Substitutions in a nanobody against a BON domain-containing protein

The target is a BON domain-containing protein from Nitrospirillum amazonense: MPRLPEVPLAFVVSAALRRHSLLSLQWLSVSGTGSEVTLRGRVDNWPLRTLAEHIAWAVPGVARVHNLVDVEP

The starting nanobody, numbered sequentially along its chain, is: QVQLQESGGGLVQAGGSLRLSCAASGGTSSILLMAWFRQAPGKAREFAAGINGEDDFTDYEDSVKGRFTISRDNAKNTMYLQMNSLKPEDTAVYYCAAVLLPSLYSGSGNTLYYYWGKGTQVTVSS

The predicted pose of the binder on its target:
Amino acid sequence: MPRLPEVPLAFVVSAALRRHSLLSLQWLSVSGTGSEVTLRGRVDNWPLRTLAEHIAWAVPGVARVHNLVDVEP
Amino acid sequence: QVQLQESGGGLVQAGGSLRLSCAASGGTSSILLMAWFRQAPGKAREFAAGINGEDDFTDYEDSVKGRFTISRDNAKNTMYLQMNSLKPEDTAVYYCAAVLLPSLYSGSGNTLYYYWGKGTQVTVSS
């Protein structure tokens, strides 16, 4: 496969999370290198924590997600 | 489909400043983020700075952090790169890129789509 320049995947994941209507009011941050991303922050409930991880996994090229998001009802 | 046009490149002395512009047209509502890449002579094209499409959240490559500032004007669909304290090693062709992830909107396809401008030359003389 030809090697093309890419935006850092953590930044792509961050953009995807910030665009999602259910997560736009939650305080989430994304870090990582290469194909590994780490999610941090706080969300209102467990379904929102799961959604954040699902969106991260949906970004092409992501190979590992560390979900460290806290649930704070 | 998305078309990108860079402008603002040129020749400047070390320590100087330039501002690059990238005007986007076409299917711009689908753009997830925009970015500047650069390709120095004899090197691969590399990420320099990015800005997401929903707010002012940004990311920078370490060698430009603190000197370059990315911003956008959504009314004009235009992204900017303010380059200060320029060094000879900043000499490169600078490319505007738009990144789309259509699966966020329609569920069809699972790949990042990149659209590229033609590039603008920045030359920093010592």

All structures here are computed, and the outcomes come from scoring their interfaces rather than from experiments.

Q: With the starting nanobody as the template, what does Y114M in CDR3 do in round 1?

A: It is predicted to weaken binding. Tyr114 hydrogen-bonds to the backbone of target Val7, whereas methionine has no hydroxyl and only grazes that residue. Binder Leu104 and Tyr105 also lose contact with target Ala16 and Arg19.

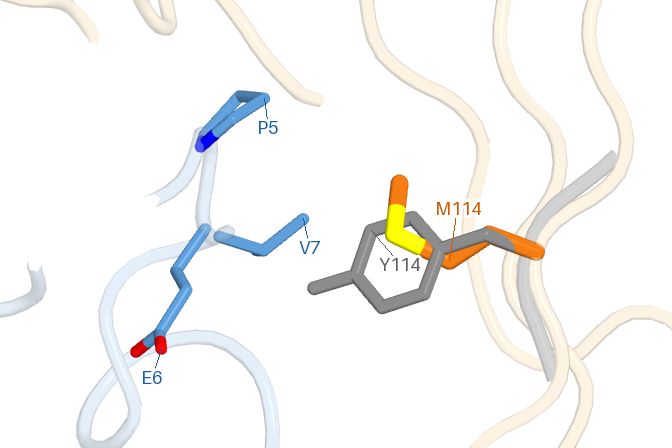
Y114M, with the old side chain gray, the new one orange, and target Pro5, Glu6 and Val7 blue. In every panel, a dashed line is a polar contact in that particular model; the text follows the consensus of the predictions, so the two can differ.

Q: Round 2 makes L32I/L33F/D59W in CDR1 and CDR2. How does it fare?

A: It is expected to be a far weaker binder, with no reliable pose. Leu33 normally lies against target Val7, Phe11, Val12 and Ala15, and Asp59 against Phe11. Large rings may crowd this patch, though no substitution is tested alone.

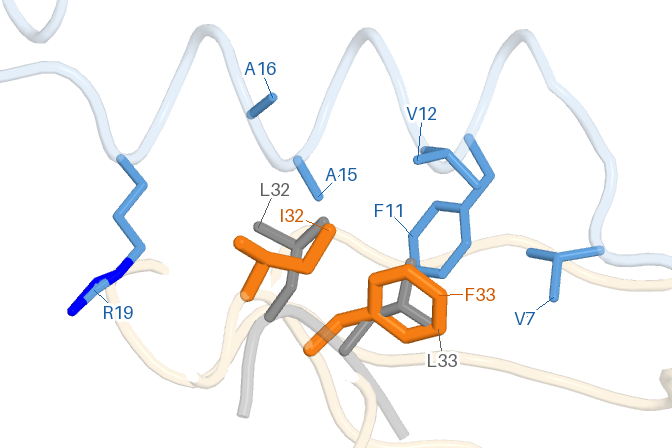
L32I/L33F beside target Val7, Phe11, Val12 and Ala15.

Q: What about L32I/A35M/N52D, in the same loops, in round 3?

A: The set is predicted to be harmless, and the template stays. Asp52 forms salt bridges with target Arg18 and Arg19, Ile32 also reaches Arg19, and Met35 meets target Pro8. However, the pose shifts and binder Ser29 and Ile31 lose their backbone hydrogen bonds to Arg19, perhaps offsetting the gains.

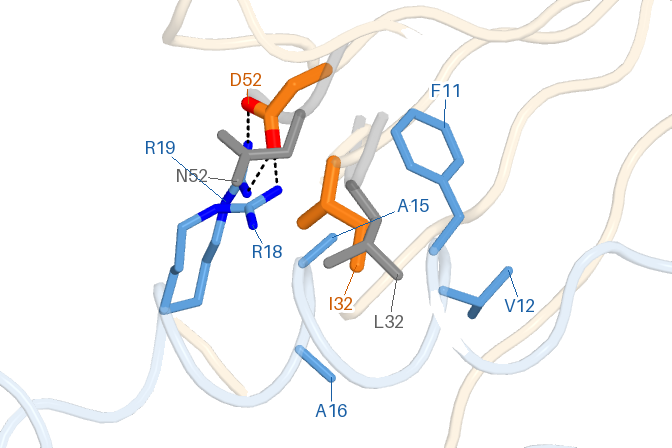
L32I/N52D near target Ala15, Arg18 and Arg19.

Q: Does N110R in CDR3 matter in round 4?

A: The score is about level, so it is not kept. Asn110 only brushes target Ala58 and Pro60, and arginine skims Pro60 without finding a partner for its charge.

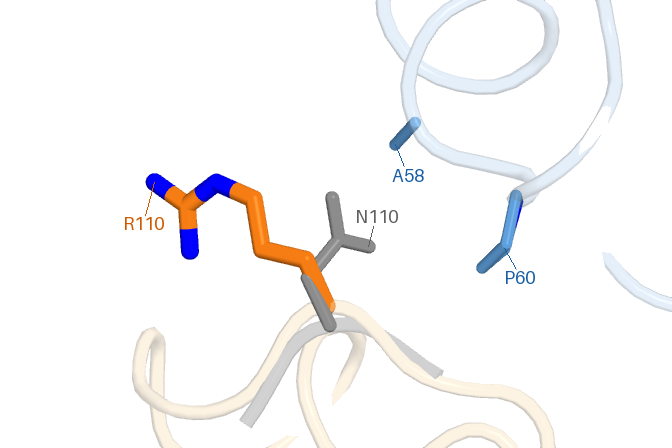
N110R with target Ala58 and Pro60.

Q: Round 5 tries E54W/N110I/L112V across CDR2 and CDR3. What follows?

A: It is predicted to diminish binding. Trp54 still touches target Arg19 but cannot make glutamate's salt bridge, and the shorter Val112 keeps target Pro60 while losing Val12. Either loss might outweigh Ile110's new contact with target Ala58.

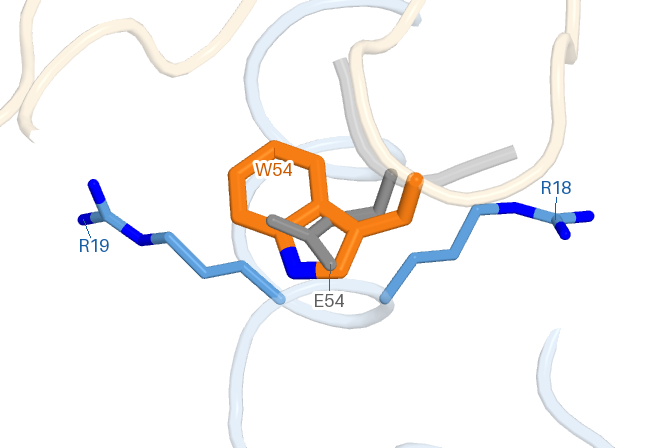
E54W beside target Arg18 and Arg19.

Q: How does CDR2 respond to D55W/D59M in round 6?

A: Predicted binding hardly changes, and the template stands. Trp55 gives up the salt bridge to target Arg18, while Met59 keeps target Phe11 and adds Pro8. The extra nonpolar contact may compensate for the lost charge pair.

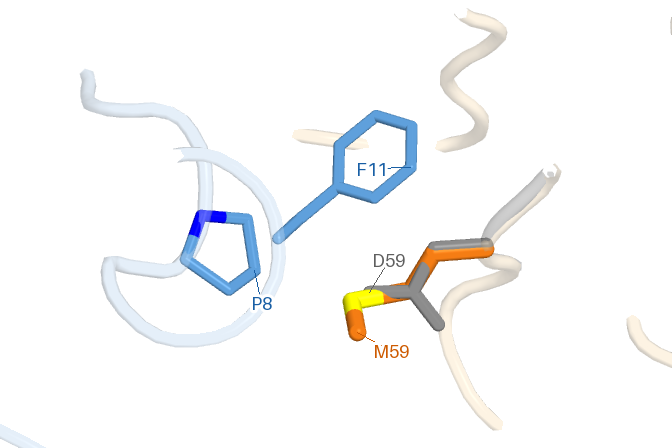
D59M with target Pro8 and Phe11.

Q: What is the effect of V99Y in CDR3 in round 7?

A: It is inferior by the score. Tyrosine rests against target Val7, which valine scarcely reaches, but binder Ser29 and Ile31 lose their hydrogen bonds to target Arg19, and Leu101 leaves target Pro60. Despite new hydrogen bonds elsewhere in CDR3, the added bulk seems to disturb the fit.

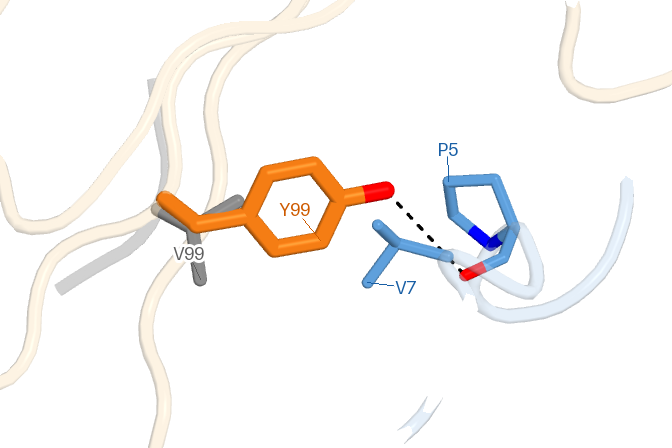
V99Y near target Pro5 and Val7.

Q: Round 8 alters every CDR with S29Y/I51Y/N110I. What happens?

A: The combination is predicted to be very harmful, and no dependable complex emerges. In the template, Ser29's backbone bonds to target Arg19, while Ile51 and Asn110 make only glancing contact. These contacts do not reveal which substitution is responsible.

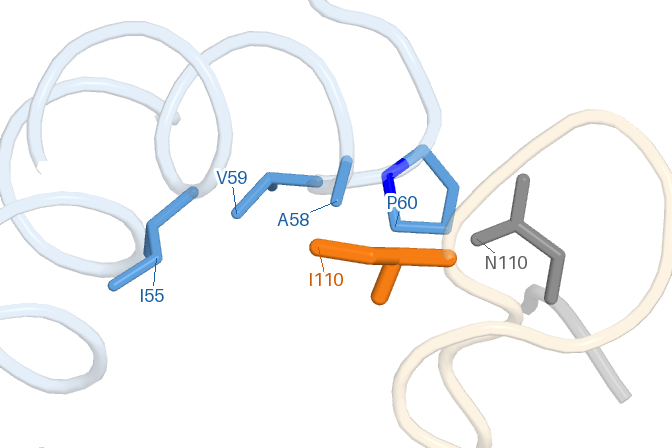
N110I laid onto the template's pose, near target Ala58, Val59 and Pro60.

Q: How does S30L/L32M/Y105L, in CDR1 and CDR3, compare in round 9?

A: A weaker binder is expected. Met32 extends from target Ala15 to Ala16 and Arg19, position 30 stays peripheral, and Leu105 loses tyrosine's hydrogen bond and packing with Arg19. That loss may matter in this template, but it is not isolated.

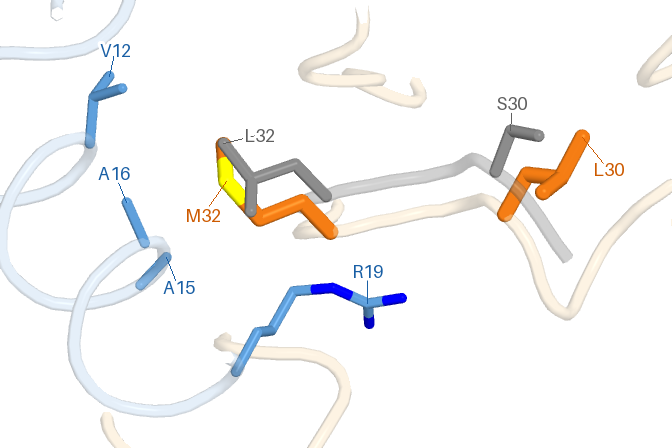
S30L/L32M beside target Ala15, Ala16 and Arg19.

Q: What does L33Y/F57L, in CDR1 and CDR2, do in round 10?

A: It is predicted to weaken binding severely, leaving the pose uncertain. Leu57 removes a ring that lies against target Phe11 and Arg18. Tyr33, like Phe33 earlier, may be too bulky for the patch around target Val12, although both come with other substitutions.

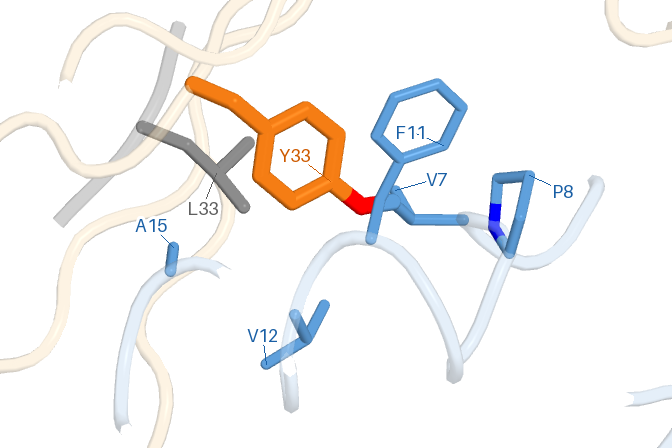
L33Y among target Val7, Phe11, Val12 and Ala15.

Q: Round 11 makes L104I in CDR3. Does the branching matter?

A: It is predicted to be harmless but is not adopted. The side chain trades target Ala16 for Ala58, another small nonpolar partner. Meanwhile, binder Tyr105 loses its hydrogen bond to target Arg19, and Leu112 leaves target Val12.

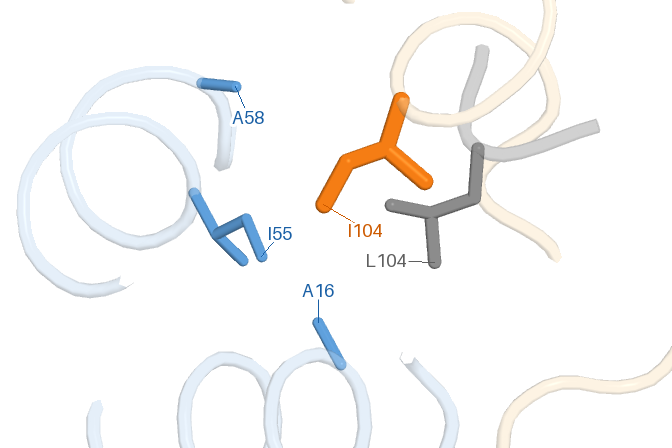
L104I with target Ala16, Ile55 and Ala58.

Q: What comes of S29L/Y114W, in CDR1 and CDR3, in round 12?

A: It is far inferior by the score and cannot be placed with confidence. Both original residues make hydrogen bonds, Ser29 to target Arg19 and Tyr114 to target Val7. Round 1 makes losing the tyrosine a plausible cause, though Leu29 may contribute.

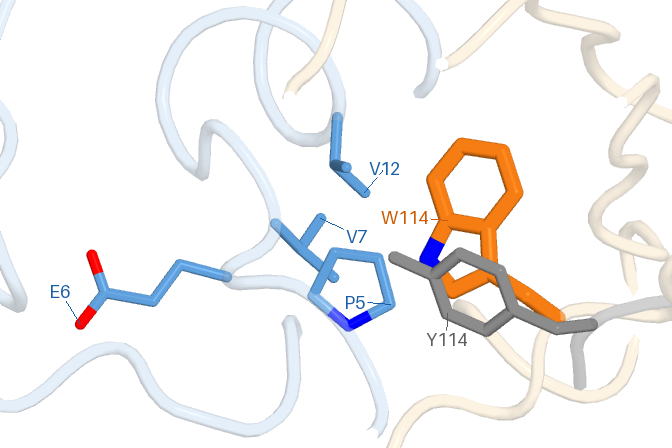
Y114W near target Pro5, Glu6, Val7 and Val12.

Q: Round 13 introduces N52I/G109K/N110G in CDR2 and CDR3. How does it fare?

A: It is predicted to strengthen binding and becomes the template. Asn52 touches only target Ala15, whereas Ile52 spans Phe11, Ser14, Ala15 and Arg18 along the helix. Lys109 and Gly110 make little contact here, so nonpolar packing at 52 is the likeliest, though unproven, explanation. Binder Tyr105 shifts its packing from target Arg19 to His20.

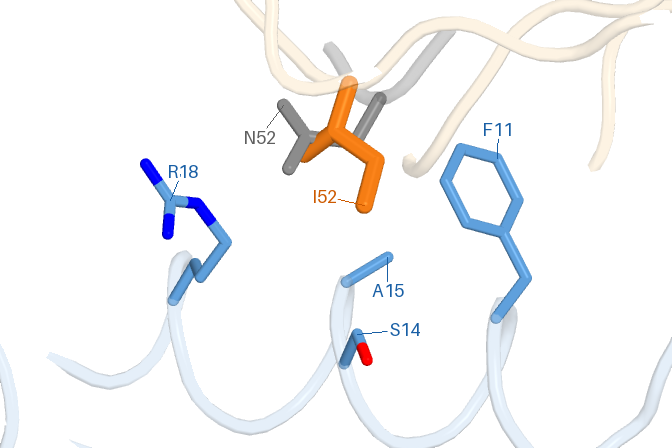
N52I with target Phe11, Ser14, Ala15 and Arg18.

Q: What does L112V/Y114V in CDR3 do in round 14?

A: The pair is predicted to diminish binding greatly. Val112 exchanges target Val12 for Leu4, and Val114 meets target Pro5 but loses the hydrogen bond and packing with Val7. Valines are probably too short to replace the original contacts.

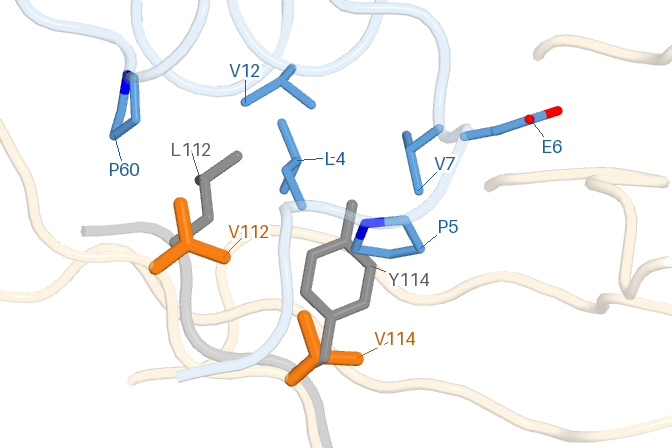
L112V/Y114V near target Leu4, Pro5, Val7, Val12 and Pro60.

Q: And D55H/F57I/Y105L, in CDR2 and CDR3, in round 15?

A: The score is essentially unchanged, and the template stays. His55 loses the salt bridge to target Arg18, Ile57 leaves target Phe11, and Leu105 has no lasting contact. The contacts do not explain why this costs so little.

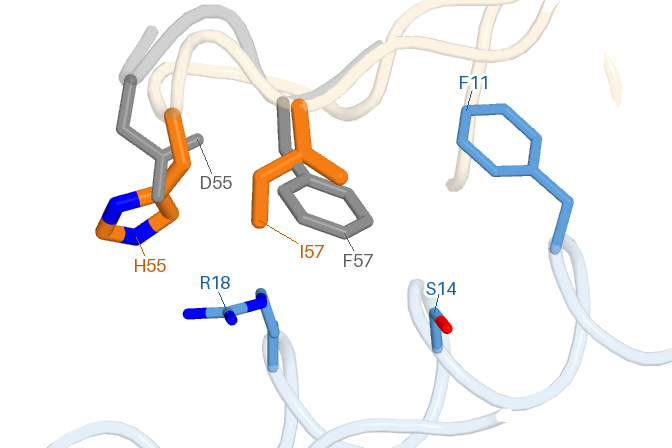
D55H/F57I beside target Phe11, Ser14 and Arg18.

Q: Round 16 combines T28I/L104I in CDR1 and CDR3. What results?

A: This variant is expected to be a stronger binder and is the new template. Ile104 moves from target Ala16 and Arg19 to Ala58, whose backbone now hydrogen-bonds to that of binder Gly110. Ile28 stays off the target. Since L104I was neutral in round 11, the gain may depend on the altered template or on T28I.

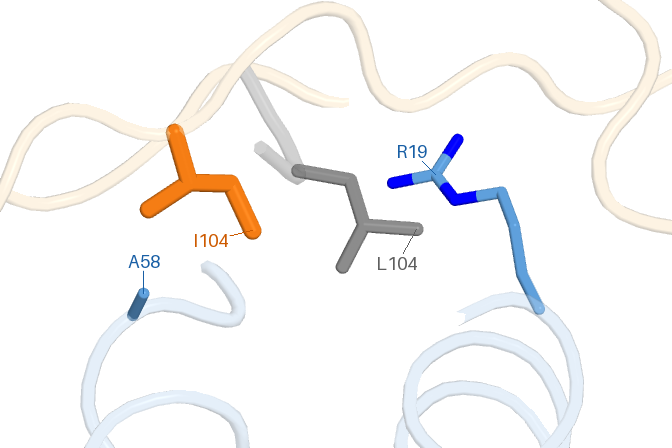
L104I near target Arg19 and Ala58, with the old binder laid onto the new pose.

Q: What is the effect of G53S in CDR2 in round 17?

A: It is predicted to be helpful and is carried forward. Neither residue holds a target contact, but neighbouring Glu54 regains packing with target Arg19, while Leu33 loses target Ala15. Serine may steady the loop, though the contacts give no direct explanation.

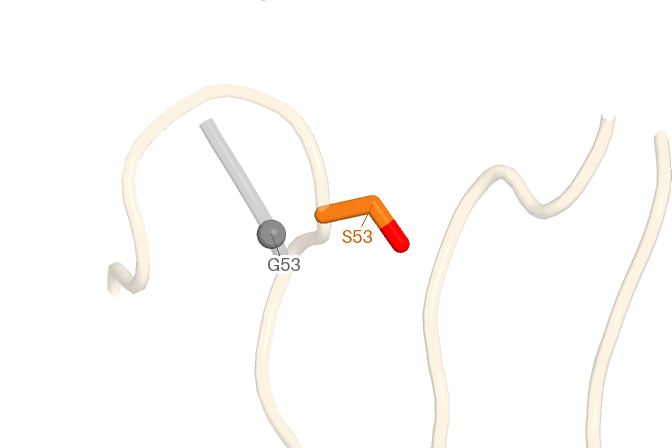
G53S, with no target residue near enough to draw.

Q: How does L32K/L112V, in CDR1 and CDR3, fare in round 18?

A: It is predicted to be severely harmful, with no trustworthy pose. Leu32 lies against target Ala15 and Arg19, so lysine may bring like charges together. Earlier L112V variants also scored worse but kept a pose, suggesting that Lys32 adds to the damage.

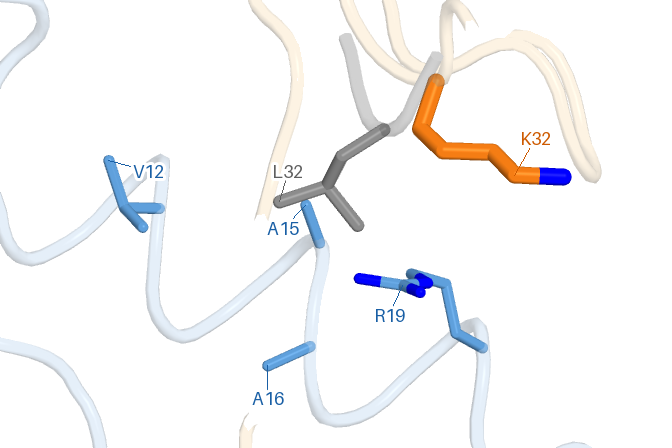
L32K beside target Ala15, Ala16 and Arg19.

The best design, from round 17, carries T28I/N52I/G53S/L104I/G109K/N110G and is predicted to bind far more strongly than the start: QVQLQESGGGLVQAGGSLRLSCAASGGISSILLMAWFRQAPGKAREFAAGIISEDDFTDYEDSVKGRFTISRDNAKNTMYLQMNSLKPEDTAVYYCAAVLLPSIYSGSKGTLYYYWGKGTQVTVSS

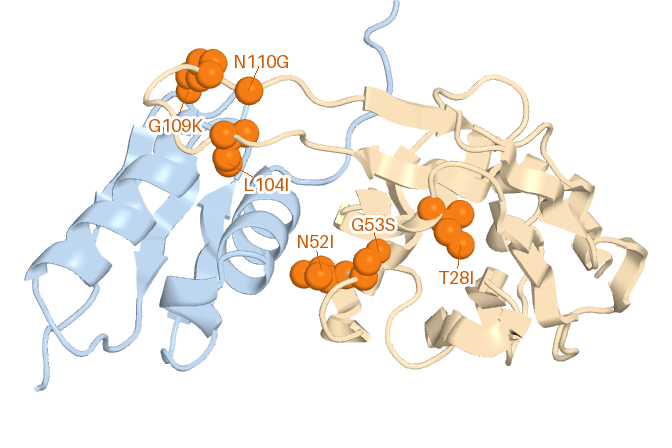
The final complex, with the target pale blue, the binder pale orange and the substituted side chains as orange spheres.

Against this target, the predictions favor medium-sized nonpolar side chains at binder positions 32, 33 and 52, covering the target helix from Phe11 to Arg19, with serine at 53. Binder Glu54 and Asp55 complement that helix's arginines, although Asp55, Phe57 and Tyr105 appear replaceable in some settings. Framework Phe37, Arg45, Phe47 and Trp116, which are never varied, cover the target loop from Pro5 to Pro8.

In CDR3, the predictions favor Tyr114 for its hydrogen bond to target Val7, and Leu112 for its reach across target Val12 and Pro60. In the confidently modelled final complex, binder Ile104, Lys109 and Gly110 gather around target Ala58, with Lys109 now bonding to the backbone of target Trp57 and Val62. The predictions argue against tyrosine at 99 and against replacing Tyr114. On the less direct evidence of combined substitutions, aromatic rings at 33, positive charge at 32, valine at 112 and larger residues at 29 are also best avoided.